# Binder substitutions against a DUF4878 domain-containing protein

The target is a DUF4878 domain-containing protein from unclassified Xanthomonadaceae, possibly just one domain of it.

Target sequence: MMRAFKWAFIALFAMTLLAACGKKSPEDVARAFVEKSYAGDAEAVIAMLHVSEKAVAKPGEKELMTGKLRAMVAEYKAEAEERGGVDKITTEGAESHPGDGKRASVNVTVHFKQGTSTQERVYLVETDKGWRVQLGMF

Starting minibinder: SEEEEEEEVLRLYERFLDILRSGDFERFEQEAYEFFSVRDDLTDEQKFTLYREMVRALREQGDRMTPEERRQFRNAIQIFYIFLPPPP

Modelled complex:
Amino acid sequence: MMRAFKWAFIALFAMTLLAACGKKSPEDVARAFVEKSYAGDAEAVIAMLHVSEKAVAKPGEKELMTGKLRAMVAEYKAEAEERGGVDKITTEGAESHPGDGKRASVNVTVHFKQGTSTQERVYLVETDKGWRVQLGMF
Amino acid sequence: SEEEEEEEVLRLYERFLDILRSGDFERFEQEAYEFFSVRDDLTDEQKFTLYREMVRALREQGDRMTPEERRQFRNAIQIFYIFLPPPP
């Protein structure tokens, strides 16, 4: 009984992992968002965002937001360069938030080659196209 | 109803403004996520007011914040800036 139970538990765990492999986790999305930000890849960062229709409803608001995002990403890149470049990025497990069950946050730590680090909290929302980053605590 | 939703947004706005003005940074961190869903429902004036109060809090009381609290405040300021319209 114990050996069959352990085998069945391992098989169930493996089957669960396989069922999830076609979809990026909130941890993977958060890591990529932070990595691309510090790499200066503004277009990749913008592509990962979820932005509500209300946030950019008025003419010119999307262009203004996009320009500010490019400036923000450039600042992240400059910070990484000042610290000798990114060494590695680690994540703490995703925290689900109350509500509709489609919201999560991930603490991401960026380790720089100089030996310093920075922690970022990334908020995410699950959409029909997968997890997307929703900027801010606001 | 739309009136009930607008009243809830106003209540959350006023509560968050009180947190910023009182300097209760632990409460800011604990409650900021709940405010998350109403950010895009704020008026432009409310957004500018919260932005200014966050900048003031960081400038005037940043030395009382933990490093994590300062980072979260700076991030919140940056996010509000991204979504602010240009000044008139």

All structures and binding changes here are computed predictions, not measurements.

## Design 1: F35Y + Q72K

The starting binder is the first reference. Its Phe35 rests on target Phe138, and its Gln72 grazes target Arg121 and Met137. What do an added hydroxyl and a positive charge do?

Prediction: Binding is expected to weaken, and no reliable pose emerges. The hydroxyl may suit its greasy surroundings poorly, or lysine may repel target Arg121.

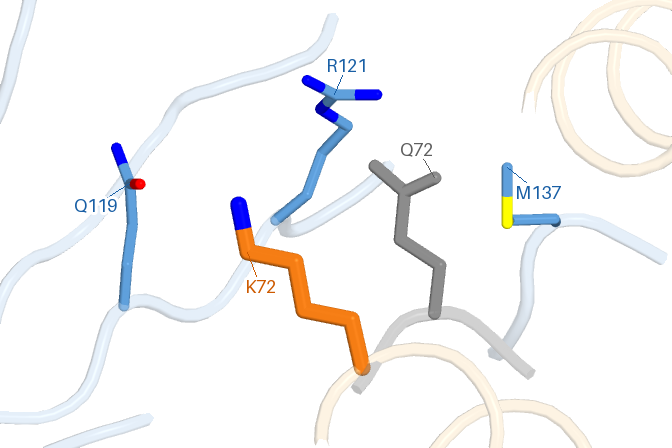
Q72K overlaid on the reference pose near target Gln119, Arg121 and Met137, with the old side chain gray, the new orange and target residues blue. Here and below, any dashes link polar atoms that lie close in one sampled model; only those that persist from model to model count as bonds in the text.

## Design 2: A32V + F36L + Y81W

Binder Ala32 brushes target Met137, Phe36 covers target Tyr123 and Gly136–Phe138, and Tyr81 lies against target Lys68. How do different hydrophobic shapes fare?

Prediction: This design ranks far worse. Crowding by valine or tryptophan is possible, but without a dependable pose the cause stays open.

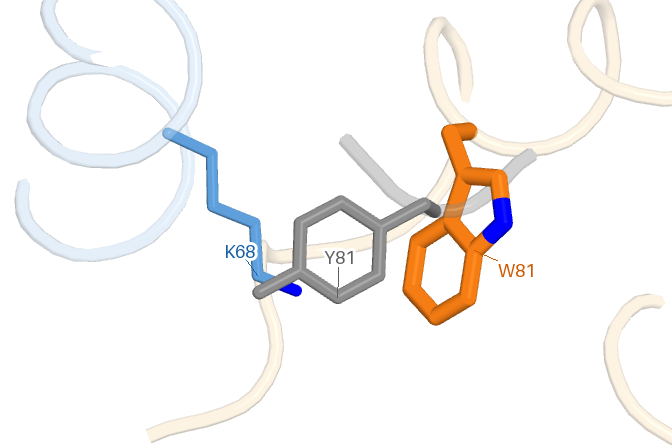
Y81W overlaid on the reference pose beside target Lys68.

## Design 3: E29Y + R71L + Q78W

Binder Glu29 has no steady partner, Arg71 hydrogen-bonds to the backbone of target Gln119, and Gln78 touches target Met72. What does more nonpolar surface do?

Prediction: The substitutions are predicted to be harmless, and the reference stays. Tyr29 skims target Tyr123, Leu71 meets target Glu79, Phe112 and Thr118, and Trp78 spans target Ala71, Met72 and Glu75. The new packing may merely offset lost contacts.

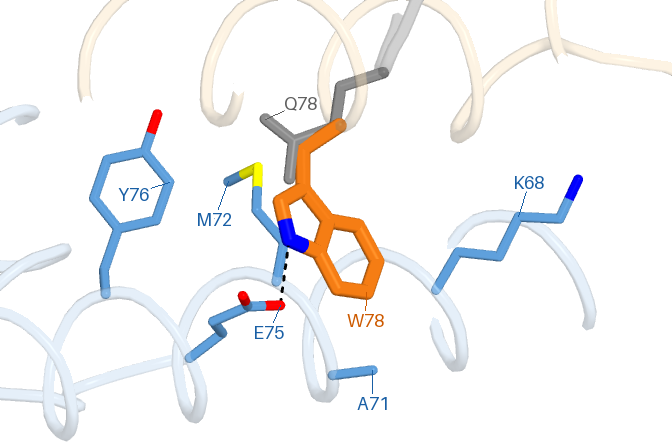
Q78W with target Lys68, Ala71, Met72, Glu75 and Tyr76.

## Design 4: F16Y + F35Q + L84I

Binder Phe16 makes no lasting target contact, Phe35 touches target Phe138, and the Leu84 backbone hydrogen-bonds to target Lys68. What follows from two more polar residues and a rebranched loop residue?

Prediction: Predicted binding is much weaker, with no trustworthy pose. Both designs making binder position 35 more polar fare worse, suggesting a nonpolar preference, though neither isolates it.

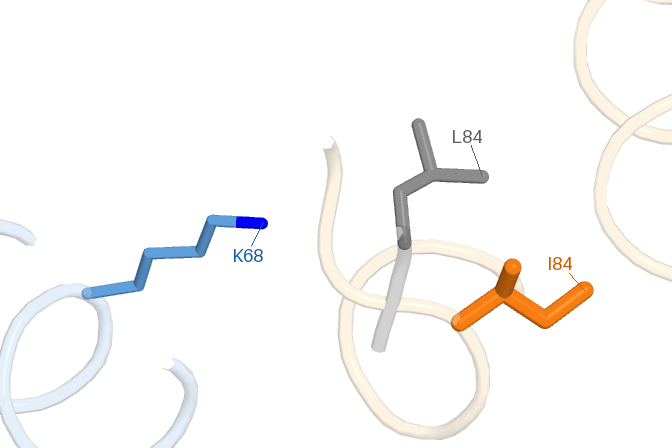
L84I overlaid on the reference pose near target Lys68.

## Design 5: A32G + Y81D

Binder Ala32 lightly touches target Met137, while Tyr81 packs against target Lys68 and bonds to it through the backbone. What happens when the methyl goes and the ring becomes an acid?

Prediction: The pair is expected to help and becomes the reference. Asp81 keeps the backbone bond and adds a salt bridge to target Lys68, a plausible source of the gain. Gly32 grazes target Phe138, and binder Phe35 now packs against target Met137.

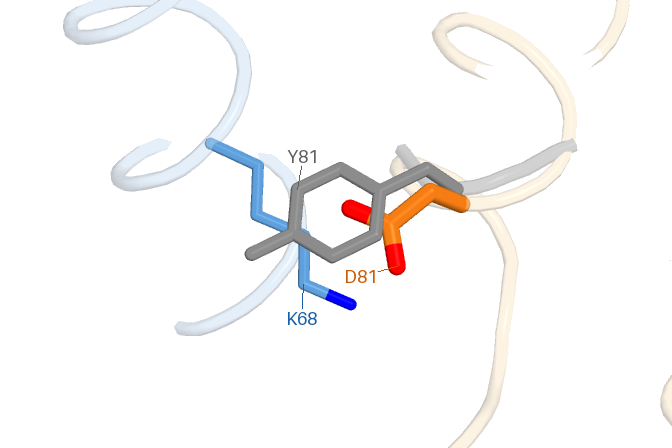
Y81D beside target Lys68.

## Design 6: R39Y + R71L

Binder Arg39 bonds to the backbone of target Leu135 and touches target Met137. Binder Arg71 now hydrogen-bonds to target Thr118 and pairs with target Glu120. Can uncharged residues replace them?

Prediction: The predicted effect is strongly negative. Tyr39 finds no steady partner, and Leu71 only packs on target Thr118. Lost polar bonds may be responsible, although design 3 tolerates R71L, against a reference where that arginine has no salt bridge.

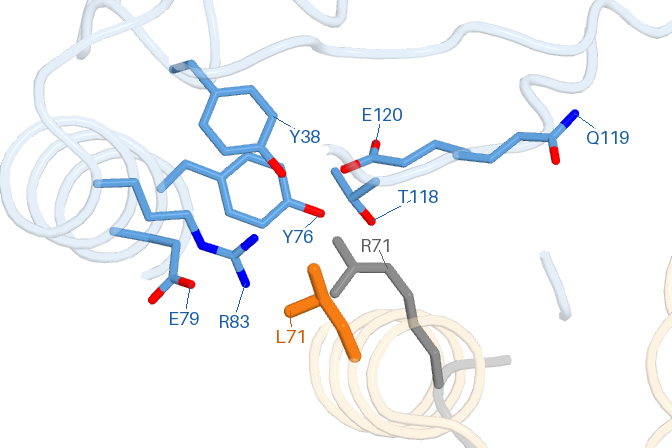
R71L among target Tyr38, Tyr76, Glu79, Arg83 and Thr118–Glu120.

## Design 7: L20A + I82V

Binder Leu20, in the first helix, has no stable target contact, whereas Ile82 nestles among target Met65, Lys68, Leu69 and Met72. What does trimming both do?

Prediction: The design ranks far worse and has no convincing pose. Shortening Leu20 might loosen the binder's core, or valine might underfill its site.

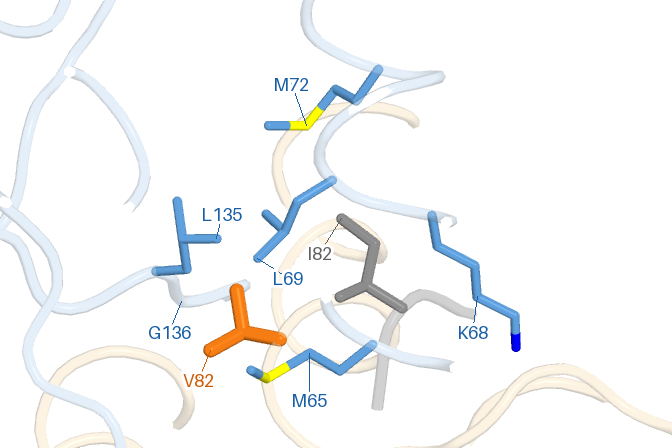
I82V overlaid on the reference pose among target Met65, Lys68, Leu69, Met72, Leu135 and Gly136.

## Design 8: E29K + F36A + I82V

Binder Glu29 lacks a partner, Phe36 touches target Tyr123, Gln134 and Gly136, and Ile82 sits as before. How does a charge reversal combine with two smaller residues?

Prediction: Predicted binding is stronger, making this the reference. Lys29 reaches target Phe138, the Ala36 backbone bonds to target Gln134, and Val82 retains target Lys68 and Leu69. Removing the ring may let the helix settle closer. Valine is tolerated here, casting suspicion on L20A in design 7.

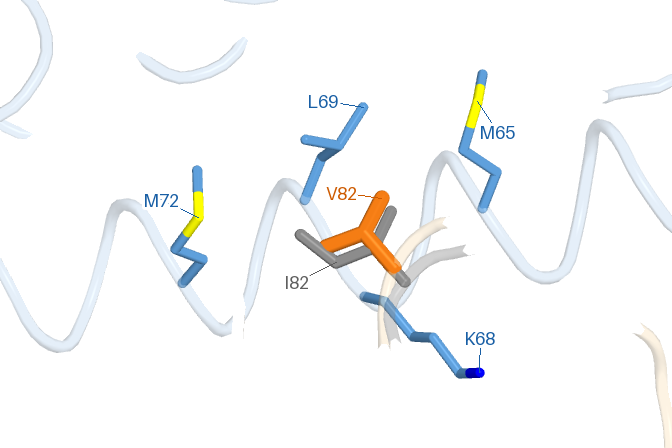
I82V with target Met65, Lys68, Leu69 and Met72.

## Design 9: F28L + F35L

Binder Phe28 contacts target Met137 and Phe138, and Phe35 contacts target Met137. Do these positions need rings?

Prediction: The design ranks about the same, so the reference stays. Leu28 keeps target Phe138 and Leu35 keeps target Met137, suggesting that aliphatic packing suffices.

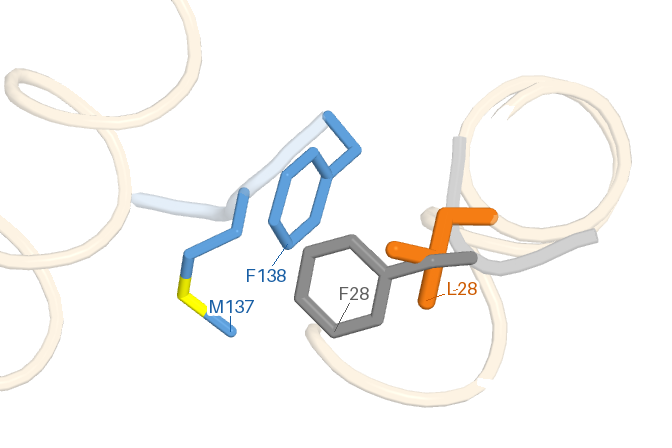
F28L beside target Met137 and Phe138.

## Design 10: F28L + I79T + F80V

Binder Phe28 and Phe80 both touch target Met137, Phe28 also reaches target Phe138, and Ile79 rests on target Leu135. What if all three shrink?

Prediction: The predicted effect is positive, and all three enter the reference. Leu28 holds target Phe138, Thr79 meets target Leu135 and Gly136, and Val80 and binder Phe16 touch target Met137. Smaller residues may make room for the target's tail. F28L brings no gain in design 9, which points tentatively to the other two.

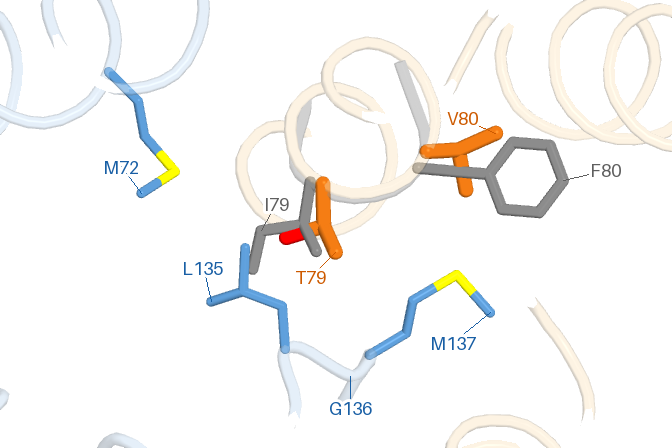
I79T + F80V near target Met72 and Leu135–Met137.

## Design 11: D44S + D81M + V82A + F83N

Binder Asp44 pairs with target Lys58 but sits near target Glu61, and Asp81 pairs with target Lys68. Binder Val82 touches target Lys68 and Leu69, while Phe83 touches target Ala55, Met65 and Leu135. How does replacing both acids and both hydrophobic residues fare?

Prediction: This is expected to hurt badly, and the pose is uncertain. Removing both salt bridges and much nonpolar surface probably costs too much.

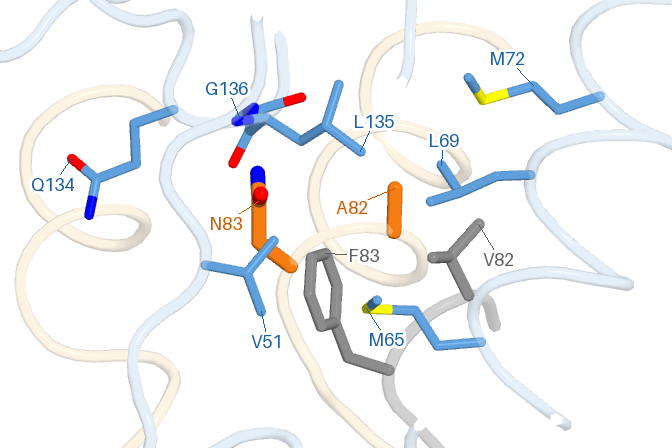
V82A + F83N overlaid on the reference pose near target Val51, Met65, Leu69, Met72 and Gln134–Gly136.

## Design 12: Y33P + R39V + Q78M + F83L

Binder Tyr33 touches target His97, Pro98 and Tyr123, and Arg39 bonds to the backbone of target Leu135. Binder Gln78 contacts target Met72 and Glu75, and Phe83 sits as before. What do four aliphatic replacements do?

Prediction: The set is predicted to be helpful and becomes the reference. Pro33 retains target His97 and Tyr123, and Met78 lies along target Met72 and Glu75. Val39 only grazes target Met137, and Leu83 target Met65 and Leu135. Binder Leu50 and Thr79 gain target Met137, so better seating of the tail may outweigh the lost hydrogen bonds.

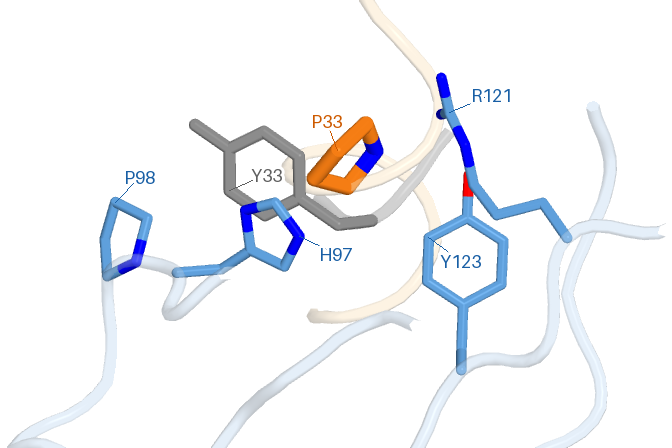
Y33P with target His97, Pro98, Arg121 and Tyr123.

## Design 13: S1G + E7A + S37D

Binder Ser1 and Glu7 make no steady target contacts, while Ser37 touches target Arg103. What does an acid beside that arginine do?

Prediction: Predicted binding is far weaker, and the reference stands. Asp37 forms a salt bridge with target Arg103, while Gly1 and Ala7 remain unengaged. Binder Ala36 loses target Tyr123 and binder Leu50 loses target Met137, perhaps outweighing the new pair.

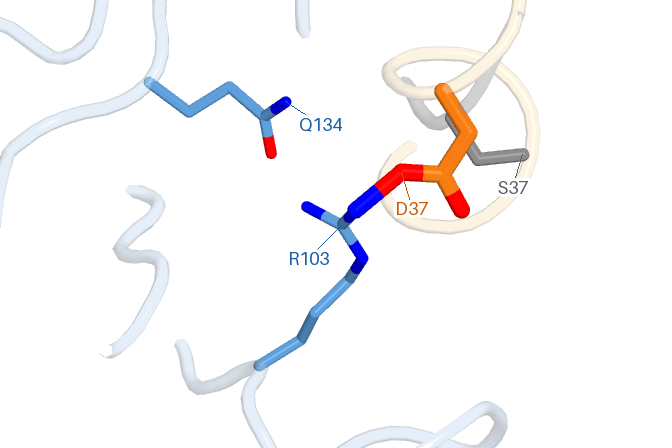
S37D near target Arg103 and Gln134, with the old binder overlaid on the new pose.

## Design 14: E5R + S37D + Q61H

Binder Glu5 and Gln61 have no lasting partners, and Ser37 touches target Arg103. How does aspartate fare in this company?

Prediction: The design ranks far worse. The pose shifts, with Arg5 pairing with target Asp100 and His61 unengaged. Asp37 pairs with target Arg103 and bonds to the backbone of target Asp100, but approaches its like charge. The same packing losses recur, implicating S37D without isolating it.

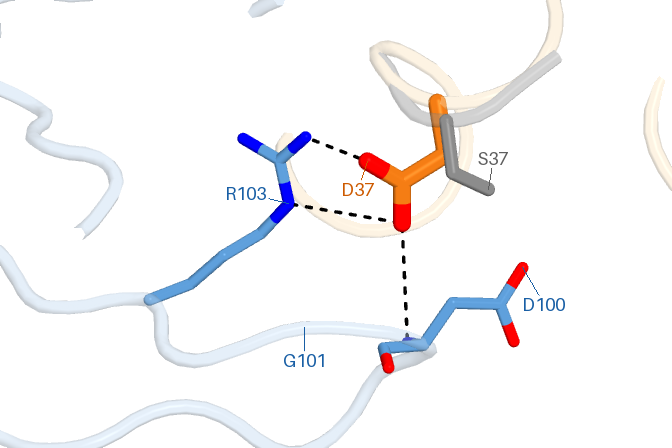
S37D near target Asp100, Gly101 and Arg103, with the old binder overlaid on the new pose.

## Design 15: L28F + A36L + R71E + F73Q

Binder Leu28 and Phe73 touch target Phe138, and Ala36 contacts target Tyr123 and Gln134. Binder Arg71 bonds to target Tyr38, Thr118, Glu79 and Glu120. What comes of added bulk, a reversed charge and a polar replacement?

Prediction: These are expected to hurt greatly. Phe28 and Leu36 both reach target Phe138, but Gln73 disengages. Glu71 forfeits the polar network and faces target Glu79, making repulsion a likely contributor.

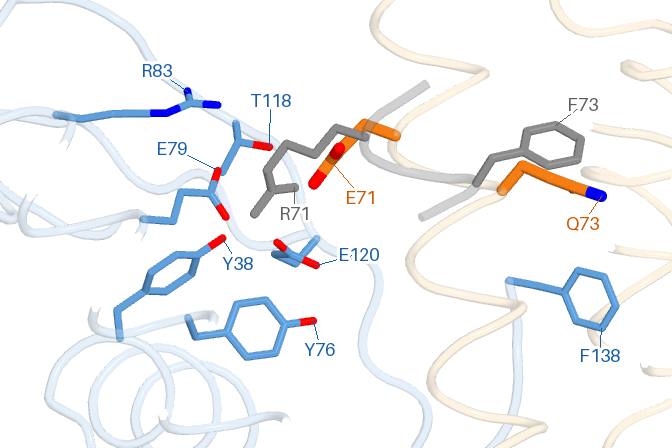
R71E + F73Q with target Tyr38, Tyr76, Glu79, Arg83, Thr118, Glu120 and Phe138.

## Design 16: F73L + R74N + D81Q

Binder Phe73 rests on target Phe138, Arg74 has no steady partner, and Asp81 pairs with target Lys68. What do a smaller hydrophobe and two neutral amides do?

Prediction: The predicted effect is strongly negative. The pose moves, Leu73 keeps target Phe138, and Asn74 stays unengaged. Gln81 merely brushes target Glu61, Leu64 and Lys68, suggesting that the lost salt bridge matters.

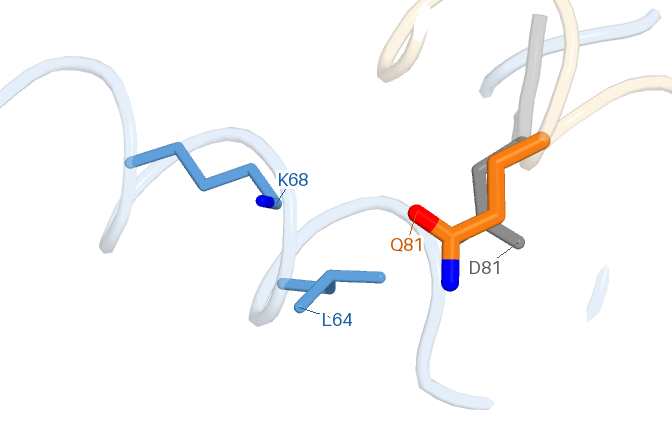
D81Q near target Leu64 and Lys68, with the old binder overlaid on the new pose.

## Design 17: D40A + Q72Y

Binder Asp40 skims target Ser52, Lys54 and Gln134, while Gln72 skims target Gln119 and Phe138. What happens when these marginal contacts change?

Prediction: The pair is predicted to be very harmful. Ala40 grazes target Ser52 and Ala55, while Tyr72 bonds to target Gln119 and packs on target Glu120, Arg121 and Phe138. The ring may displace its neighbors, since binder Lys29 and Ala36 lose contacts, but the contacts alone do not explain so large a drop.

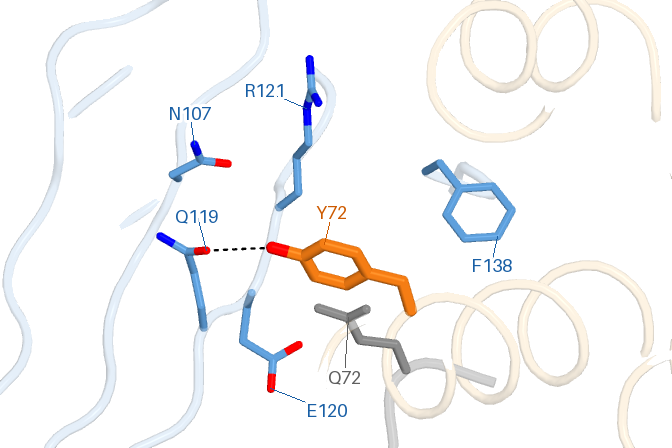
Q72Y with target Asn107, Gln119–Arg121 and Phe138.

## What the predictions favor

Design 12 is the best overall, combining the substitutions of designs 5, 8, 10 and 12. It ranks far better than the start, with a confidently predicted interface.

Final sequence: SEEEEEEEVLRLYERFLDILRSGDFERLKQEGPEFASVVDDLTDEQKFTLYREMVRALREQGDRMTPEERRQFRNAIMTVDVLLPPPP

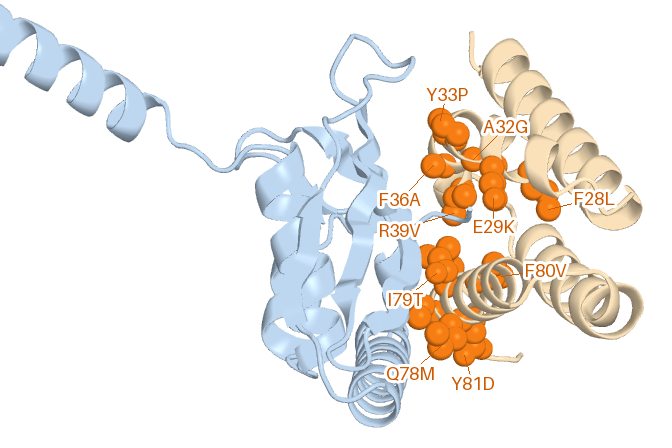
The final complex, with the target pale blue, the binder pale orange and side chains that differ from the start as orange spheres.

The predictions favor a nonpolar cradle for the target's Leu135–Phe138 tail, built from binder Phe16, Leu28, Phe35, Leu50, Met54, Phe73, Ala76, Thr79 and Val80. Compact Pro33 and Ala36 suit target Tyr123, while binder Met78 and Val82 suit the helix carrying target Leu69 and Met72. Two charged anchors appear valuable: binder Asp81 against target Lys68, and binder Arg71 between target Glu79 and Glu120.

Because substitutions come in groups, individual rules remain inferences. The predictions argue against removing either anchor, making binder positions 35, 73 or 83 polar, shrinking binder Leu20, or placing leucine at 36, aspartate at 37, or lysine or tyrosine at 72. They also disfavor new contacts that come at the expense of packing on target Tyr123 and Met137.